Reading the Interface of a Minibinder and a PfkB Family Kinase

A tyrosine on one of the target's strands lays its broad ring against several greasy side chains of the binder. The target is a PfkB family carbohydrate kinase from Enterobacterales, possibly just one domain of it, and the binder is a 63-residue miniprotein that meets it mainly through one helix. All structures and binding outcomes here are computed, and none is measured.

The target sequence is: MKRDVVVIGSLNYDILIQQDRLPEVGETFTGNELMLMPGGKGANQAVQCSKLGLNVSMVGCVGNDIYGEHLINALHENNVSVANVLKRGTTTGIGIVQILESGDYCSTIIKGANYLLNENDISDNLFDGKPLVILQSEIPSHIVEYVIKVASMYQCKVILNNAPARSIAPSTLSSADYLVVNETEAS

The starting binder is: MSETEIILSILAIIYFLNRSKSPEATLEYDDDEKKVTLYPVGSDEVVVAQMDEDGDIKVELRN

This is the structural model for those sequences.
Amino acid sequence: MKRDVVVIGSLNYDILIQQDRLPEVGETFTGNELMLMPGGKGANQAVQCSKLGLNVSMVGCVGNDIYGEHLINALHENNVSVANVLKRGTTTGIGIVQILESGDYCSTIIKGANYLLNENDISDNLFDGKPLVILQSEIPSHIVEYVIKVASMYQCKVILNNAPARSIAPSTLSSADYLVVNETEAS
Amino acid sequence: MSETEIILSILAIIYFLNRSKSPEATLEYDDDEKKVTLYPVGSDEVVVAQMDEDGDIKVELRN
């Protein structure tokens, strides 16, 4: 089976709270609505690529918990290959998003298992057939750098979405074929 | 889908996802212009990803 896209990135369990304002330090504040959903920039991009009709493999790490099982099942239900989604003995990544009436929001991310991904988890056979490689900034920087180097050796095109914005070595940035940044996060 | 359509579609999607948590949108591809237009549900603004003759890509919001 040909793979068109490999997404190497995060899987998060997202907790979205709609609320009028942010609480002050020490305040107990009541929110208006709660939504729980699969998330993570990596997993979200993988699902959308699959909805285009592409053959997508996800590479990432979840916890040995019910949240990790839920995230794997959600990818599978969206026809994303989960053969390279690993389970590790820490908590699954968590995204907490507070959405204000204005439409503004803030986010808190618990890295969790996403930061247990290591170079040995990136099998060279992922790059067979020259799939498009997609990366974001929700896994360790050294993994992003490693993937770009290996993908280049296999002549795979790389899309780097540097969101959330973080420092990346200039040589790594110049080696990505496409760079996407979020102006709001960068300013 | 050609490689060009795939790359442009993915770049438009990533651009849109960076701006929104809810990715309901439709896409159109114009092979003559090497252009993808992404139409968010409920918005008059669209995302356009277009490749020029040199292979350079621009992604932008249009109204």

That tyrosine is the target's Tyr178. Each candidate edits the template, meaning the best design so far, and is compared with it. Edited residues always belong to the binder.

Leu17, on the binder's helix, rests against the target's Asn44 and Gln45. Is binding impaired by editing Leu17 to Met? No, it is predicted to be preserved, and the template stays. Methionine also reaches the target's Gln48, while the binder's Ser9 loses the target's Leu52. Exchanging similar greasy side chains seems to matter little here.

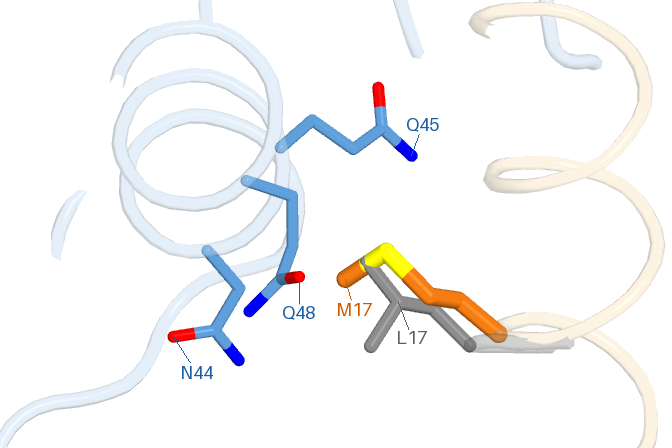
Leu17 to Met beside Asn44, Gln45 and Gln48, with the old side chain gray, the new one orange and target residues blue. The close-ups each come from a single predicted structure, whose polar contacts are dashed; the text goes by what most predictions agree on, which may be fewer bonds.

Asp31 sits in a loop with no lasting target contact. Does Asp31 to Glu improve, impair or maintain binding? It likely maintains it, so the edit is set aside. Glutamate keeps the charge and also stays clear of the target.

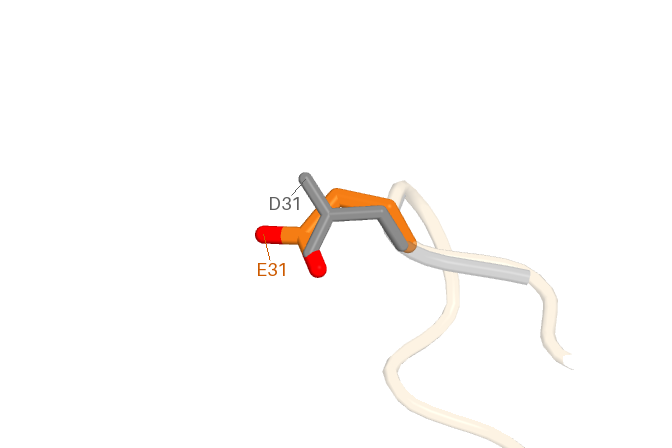
Asp31 to Glu, with no target residue near enough to draw.

Ile7, on the helix, leans on the target's Tyr178. Will the target be bound less tightly after Ile7 to Phe? Yes, less tightly, the prediction says. The ring adds the target's Leu132 and Ile159, but the binder's Ile10 loses the target's Ile134 and Ile159, and the binder's Glu3 loses its salt bridge to the target's Lys157. The extra bulk probably unseats its neighbors.

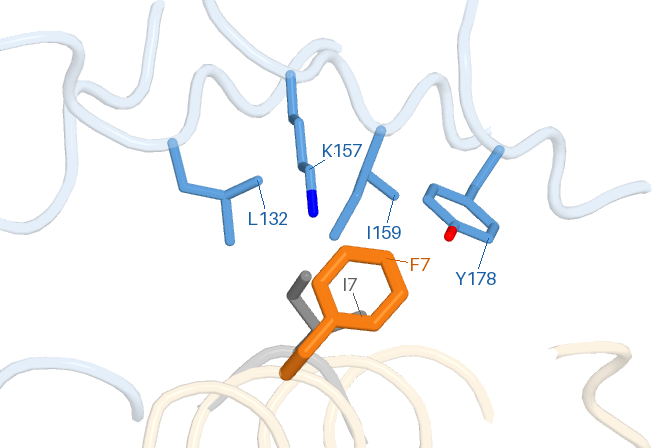
Ile7 to Phe among the target's Leu132, Lys157, Ile159 and Tyr178.

One turn along, Leu11 covers the target's Ile159 and Tyr178. What is the verdict on Leu11 to Gly? Unfavorable, with weaker predicted binding. Both contacts vanish, although the binder's Ile7 picks up the target's Leu132. Glycine likely leaves a hydrophobic gap and may loosen the helix.

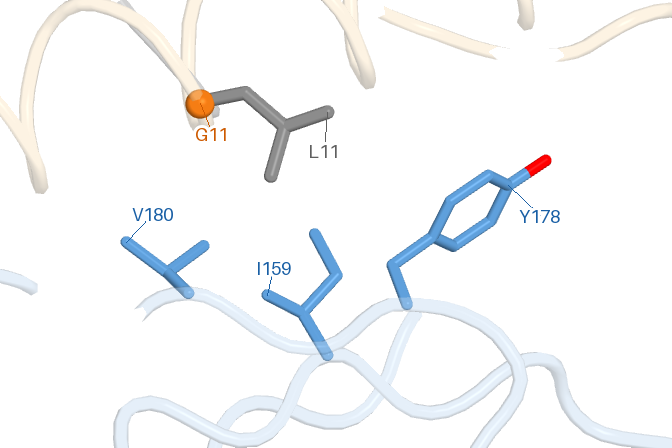
Leu11 to Gly near the target's Ile159, Tyr178 and Val180.

Ala25, on the binder's first strand, has no regular partner on the target. Does binding survive Ala25 to Tyr intact? Yes, and it is predicted to improve, so this candidate becomes the template. Tyrosine lies against the target's Gln48 and hydrogen bonds to it, apparently bridging a gap that alanine is too short to cross.

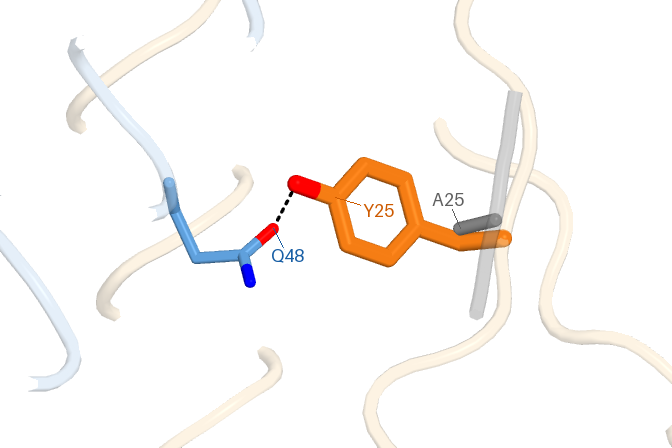
Ala25 to Tyr beside the target's Gln48.

On the same strand, Leu27 only grazes the target's Leu52. Does Leu27 to Tyr weaken the interaction? Yes, the modelled interaction weakens. Tyrosine makes fuller contact with Leu52, so the contacts do not explain the loss.

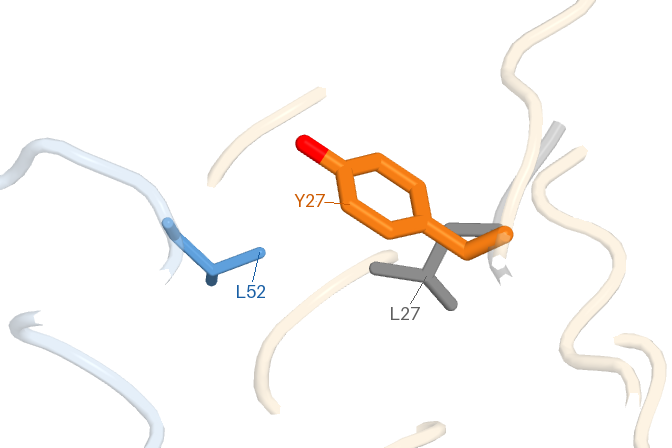
Leu27 to Tyr beside the target's Leu52.

The template's Tyr25 both covers the target's Gln48 and hydrogen bonds to it. Is binding impaired by Tyr25 to Arg? Yes, it is predicted to be impaired. Arginine keeps a hydrogen bond but loses the close packing, even as the binder's Leu17 gains the target's Asn44 and Gln48. A flexible, charged chain seems a poor substitute for the flat ring.

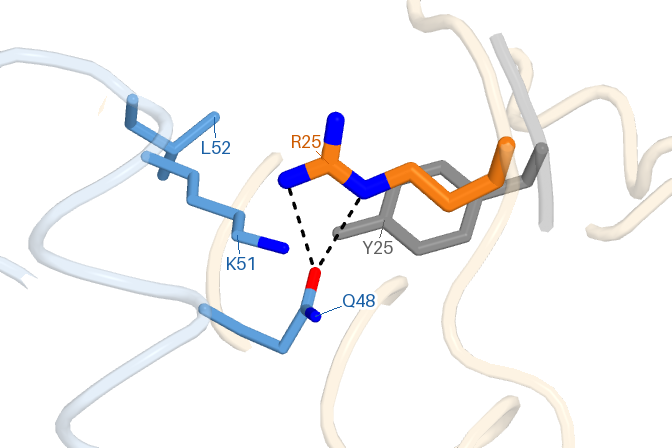
Tyr25 to Arg near the target's Gln48, Lys51 and Leu52.

Lys21, in the loop after the helix, touches the target's Tyr105. Does Lys21 to Leu improve, impair or maintain binding? It likely improves it, and the candidate takes over as the template. Leucine nestles against the target's Val97, Ile99 and Tyr105, a largely hydrophobic patch that probably prefers it to a charged side chain.

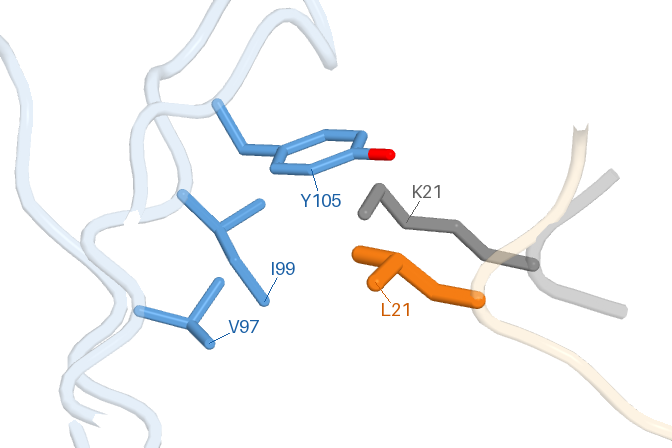
Lys21 to Leu against the target's Val97, Ile99 and Tyr105.

Val46, on the third strand, lies away from the interface. Will the target be bound less tightly after Val46 to Thr? No, about equally tightly in the prediction, and the template is unchanged. Threonine has a similar shape and no lasting target contact either.

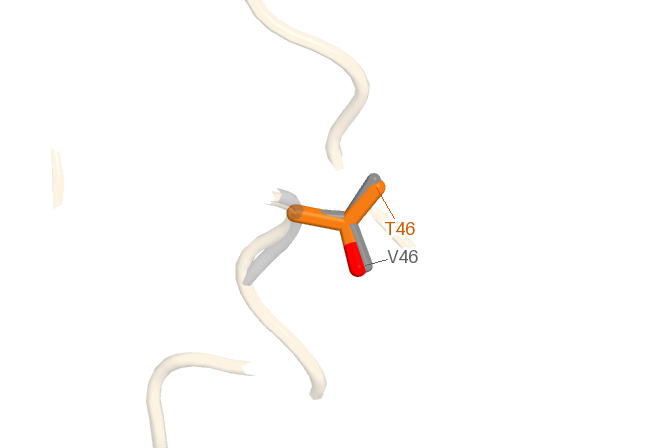
Val46 to Thr, with no target residue within drawing range.

In the template, Glu3 pairs with the target's Lys157, Leu11 covers its Ile159 and Tyr178, Leu17 meets its Gln45, and Leu21 sits on its Val97 patch. What is the verdict on combining Glu3 to Asp, Leu11 to Lys, Leu17 to Ile and Leu21 to Gln? Unfavorable: computed binding is weaker. Asp3 and Gln21 fall out of contact and Lys11 keeps only Tyr178, while Ile17 spreads across the target's Asn44, Gln45 and Gln48. Lost hydrophobic cover and the broken salt bridge are plausible causes, but no single edit can be blamed.

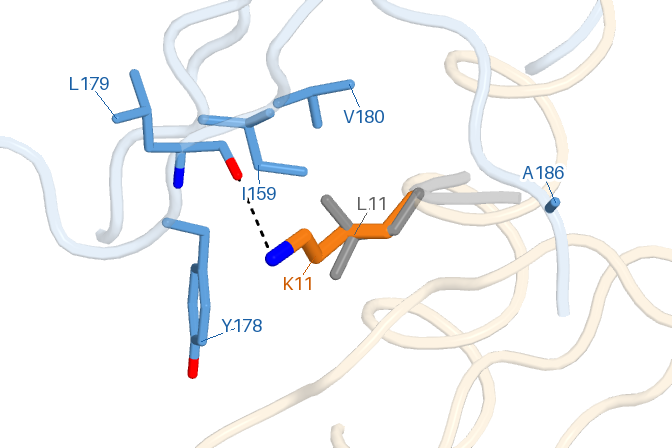
Leu11 to Lys near the target's Ile159, Tyr178 and Val180.

Alongside Leu11 on the helix, Ile13 meets the target's Gln48 and Leu52, and Ile14 its Gln45, Asn161 and Val180. Val59, on the fourth strand, has no settled contact. Does binding survive Leu11 to Ile, Ile13 to Glu, Ile14 to Val and Val59 to Asn intact? No, it is predicted to weaken. Ile11 trades the target's Ile159 for Val180, Glu13 loses Gln48, Val14 keeps the same partners, and Asn59 brushes Val180. The binder's Glu3 also switches from the target's Lys157 to its Arg3. A less snug, more polar helix face may be responsible, though the edits are not separated.

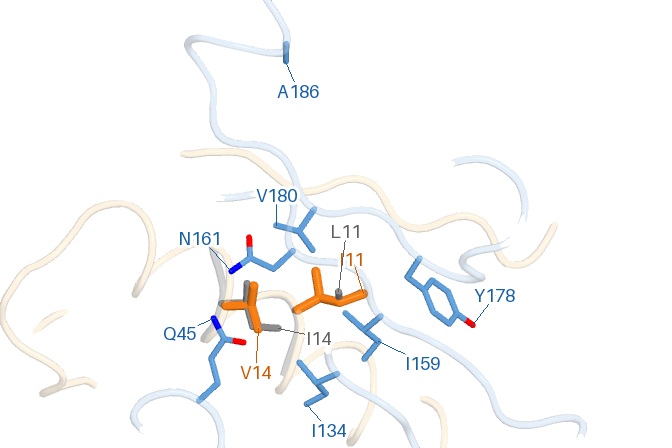
Ile14 to Val and Leu11 to Ile near the target's Gln45, Ile159, Asn161, Tyr178 and Val180.

Glu3 holds the target's Lys157 and Tyr25 its Gln48, while on the fourth strand Ile57 touches the target's Tyr178 and Lys58 is free. Do Glu3 to Arg, Tyr25 to Arg, Ile57 to Thr and Lys58 to Arg together weaken the interaction? Yes, the predicted interaction is far weaker. Arg3 loses the salt bridge and skims the target's Lys130, Leu132 and Lys157, where like charges may repel. Arg25 again keeps only the hydrogen bond, Thr57 still meets Tyr178, and Arg58 stays free. The edit at position 25 is unfavorable alone, and the others probably add to the cost.

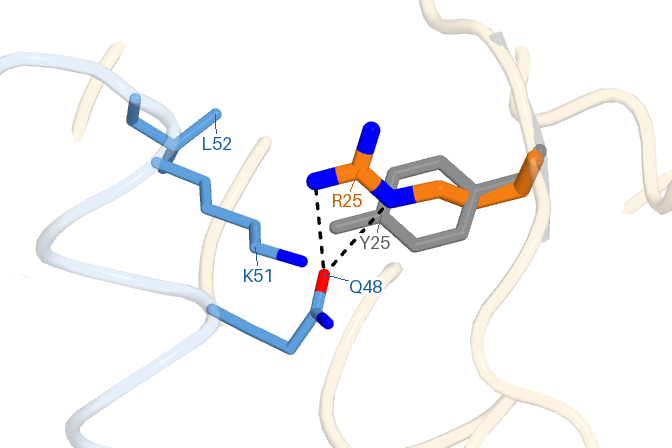
Tyr25 to Arg with the target's Gln48, Lys51 and Leu52.

Ile10, on the helix, fits against the target's Cys49, Ile134 and Ile159, and Leu21 against its Val97 patch. Val59 and Glu60 have no regular partners. Is binding impaired by Ile10 to Met, Leu21 to Val, Val59 to Lys and Glu60 to Asn? Yes, severely, according to the prediction. Met10 loses Ile159 and the shorter Val21 leaves its patch entirely. Lys59 only skims the target's Val180 and Val181, and Asn60 remains out of contact. Disturbing both hydrophobic anchors could explain the drop, but their shares are unknown.

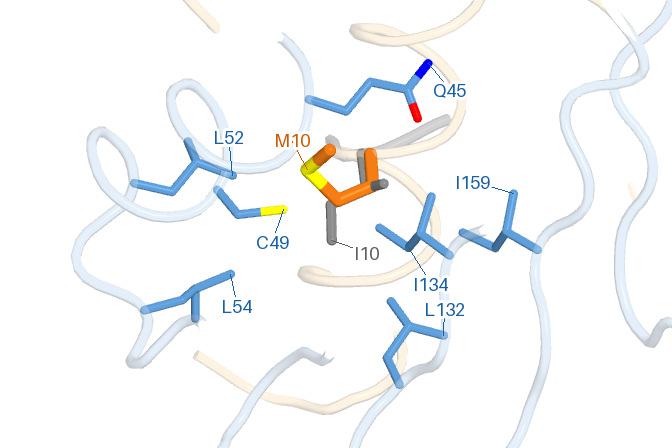
Ile10 to Met near the target's Cys49, Leu54, Ile134 and Ile159.

The template's Leu21 contacts the target's Val97, Ile99 and Tyr105. Does Leu21 to Phe improve, impair or maintain binding? It likely impairs it. The ring leaves that patch and meets the target's Leu16 instead, suggesting that shape matters here as well as greasiness.

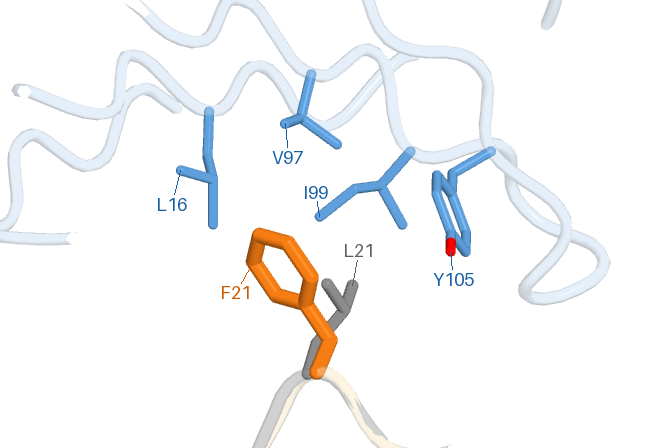
Leu21 to Phe with the target's Leu16, Val97, Ile99 and Tyr105.

Starting from the same leucine on the same patch, will the target be bound less tightly after Leu21 to Pro? Yes, far less tightly in the model. Proline holds no lasting contact. It probably lacks the reach, and its rigid backbone may reshape the loop.

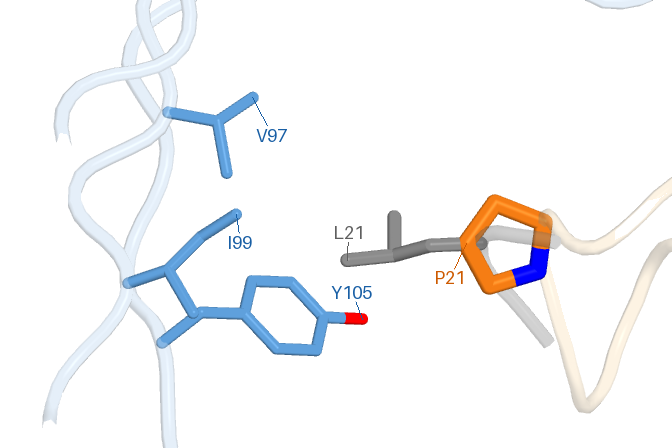
Leu21 to Pro near the target's Val97, Ile99 and Tyr105.

Leu17 meets the target's Gln45, Arg19 on the helix grazes its Asn182, Pro23 in the loop grazes its Gln48, and Val46 is out of contact. What is the verdict on Leu17 to Gln, Arg19 to Tyr, Pro23 to Asn and Val46 to Thr? Favorable, with stronger predicted binding, and all four edits enter the template. Gln17 lies against the target's Asn44, Tyr19 brushes its Tyr105, Asn23 still just reaches Gln48, and Thr46 stays away. The binder's Glu3 moves its salt bridge to the target's Arg3, which the binder's Ile6 now touches, and the binder's Ile10 gains the target's Leu54. Glutamine may suit its polar surroundings, but no edit can claim the gain, and these same shifts along the helix also appear in an earlier, unfavorable candidate.

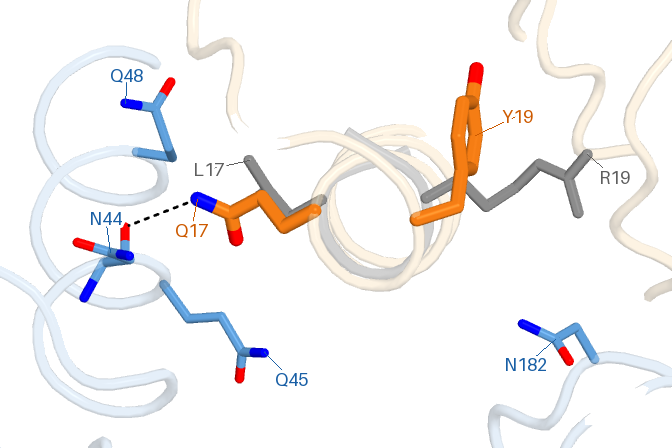
Leu17 to Gln and Arg19 to Tyr near the target's Asn44, Gln45, Gln48 and Asn182.

Tyr25 still lies against the target's Gln48 and hydrogen bonds to it. Does binding survive Tyr25 to Phe intact? Yes, predicted binding is about the same, and the template keeps tyrosine. Phenylalanine retains the packing without the hydrogen bond, while the binder's Tyr15 and Gln17 lose the target's Asn182 and Asn44. Taken with the arginine result, this suggests that the ring matters more than the hydroxyl.

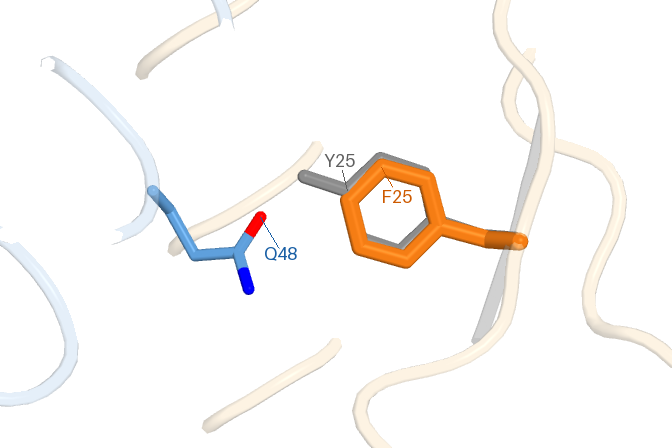
Tyr25 to Phe beside the target's Gln48.

The best design overall carries Leu17 to Gln, Arg19 to Tyr, Lys21 to Leu, Pro23 to Asn, Ala25 to Tyr and Val46 to Thr. It is predicted to bind far better than the start, with a confidently modelled interface.

Its sequence is: MSETEIILSILAIIYFQNYSLSNEYTLEYDDDEKKVTLYPVGSDETVVAQMDEDGDIKVELRN

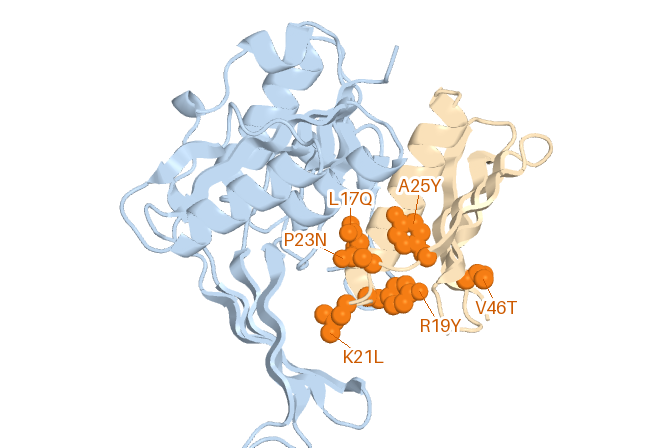
The whole final complex, with the target pale blue, the binder pale orange and side chains that differ from the start as orange spheres.

For this target, the predictions favor a helix with a well-fitted aliphatic face. The binder's Ile7 and Leu11, joined by Ile57, gather around the target's Tyr178, while Ile10 meets the target's Cys49, Leu54, Ile134 and Ile159. Ile13 covers the target's Gln48 and Leu52, and Ile14 its Gln45, Asn161 and Val180. Polar groups fit at the edges, with Glu3 near the target's Arg3 or Lys157, Gln17 beside its Asn44, and Asn18 hydrogen bonded to its Asn161, though none of these is tested alone.

Beyond the helix, the predictions favor leucine at binder position 21, against the target's Ile99 and Tyr105, and an aromatic ring at 25, against its Gln48. They disfavor phenylalanine at 7, glycine at 11, lysine, phenylalanine or proline at 21, arginine at 25 and tyrosine at 27. Less certainly, they also argue against charges on the helix's hydrophobic face and a positive charge at position 3.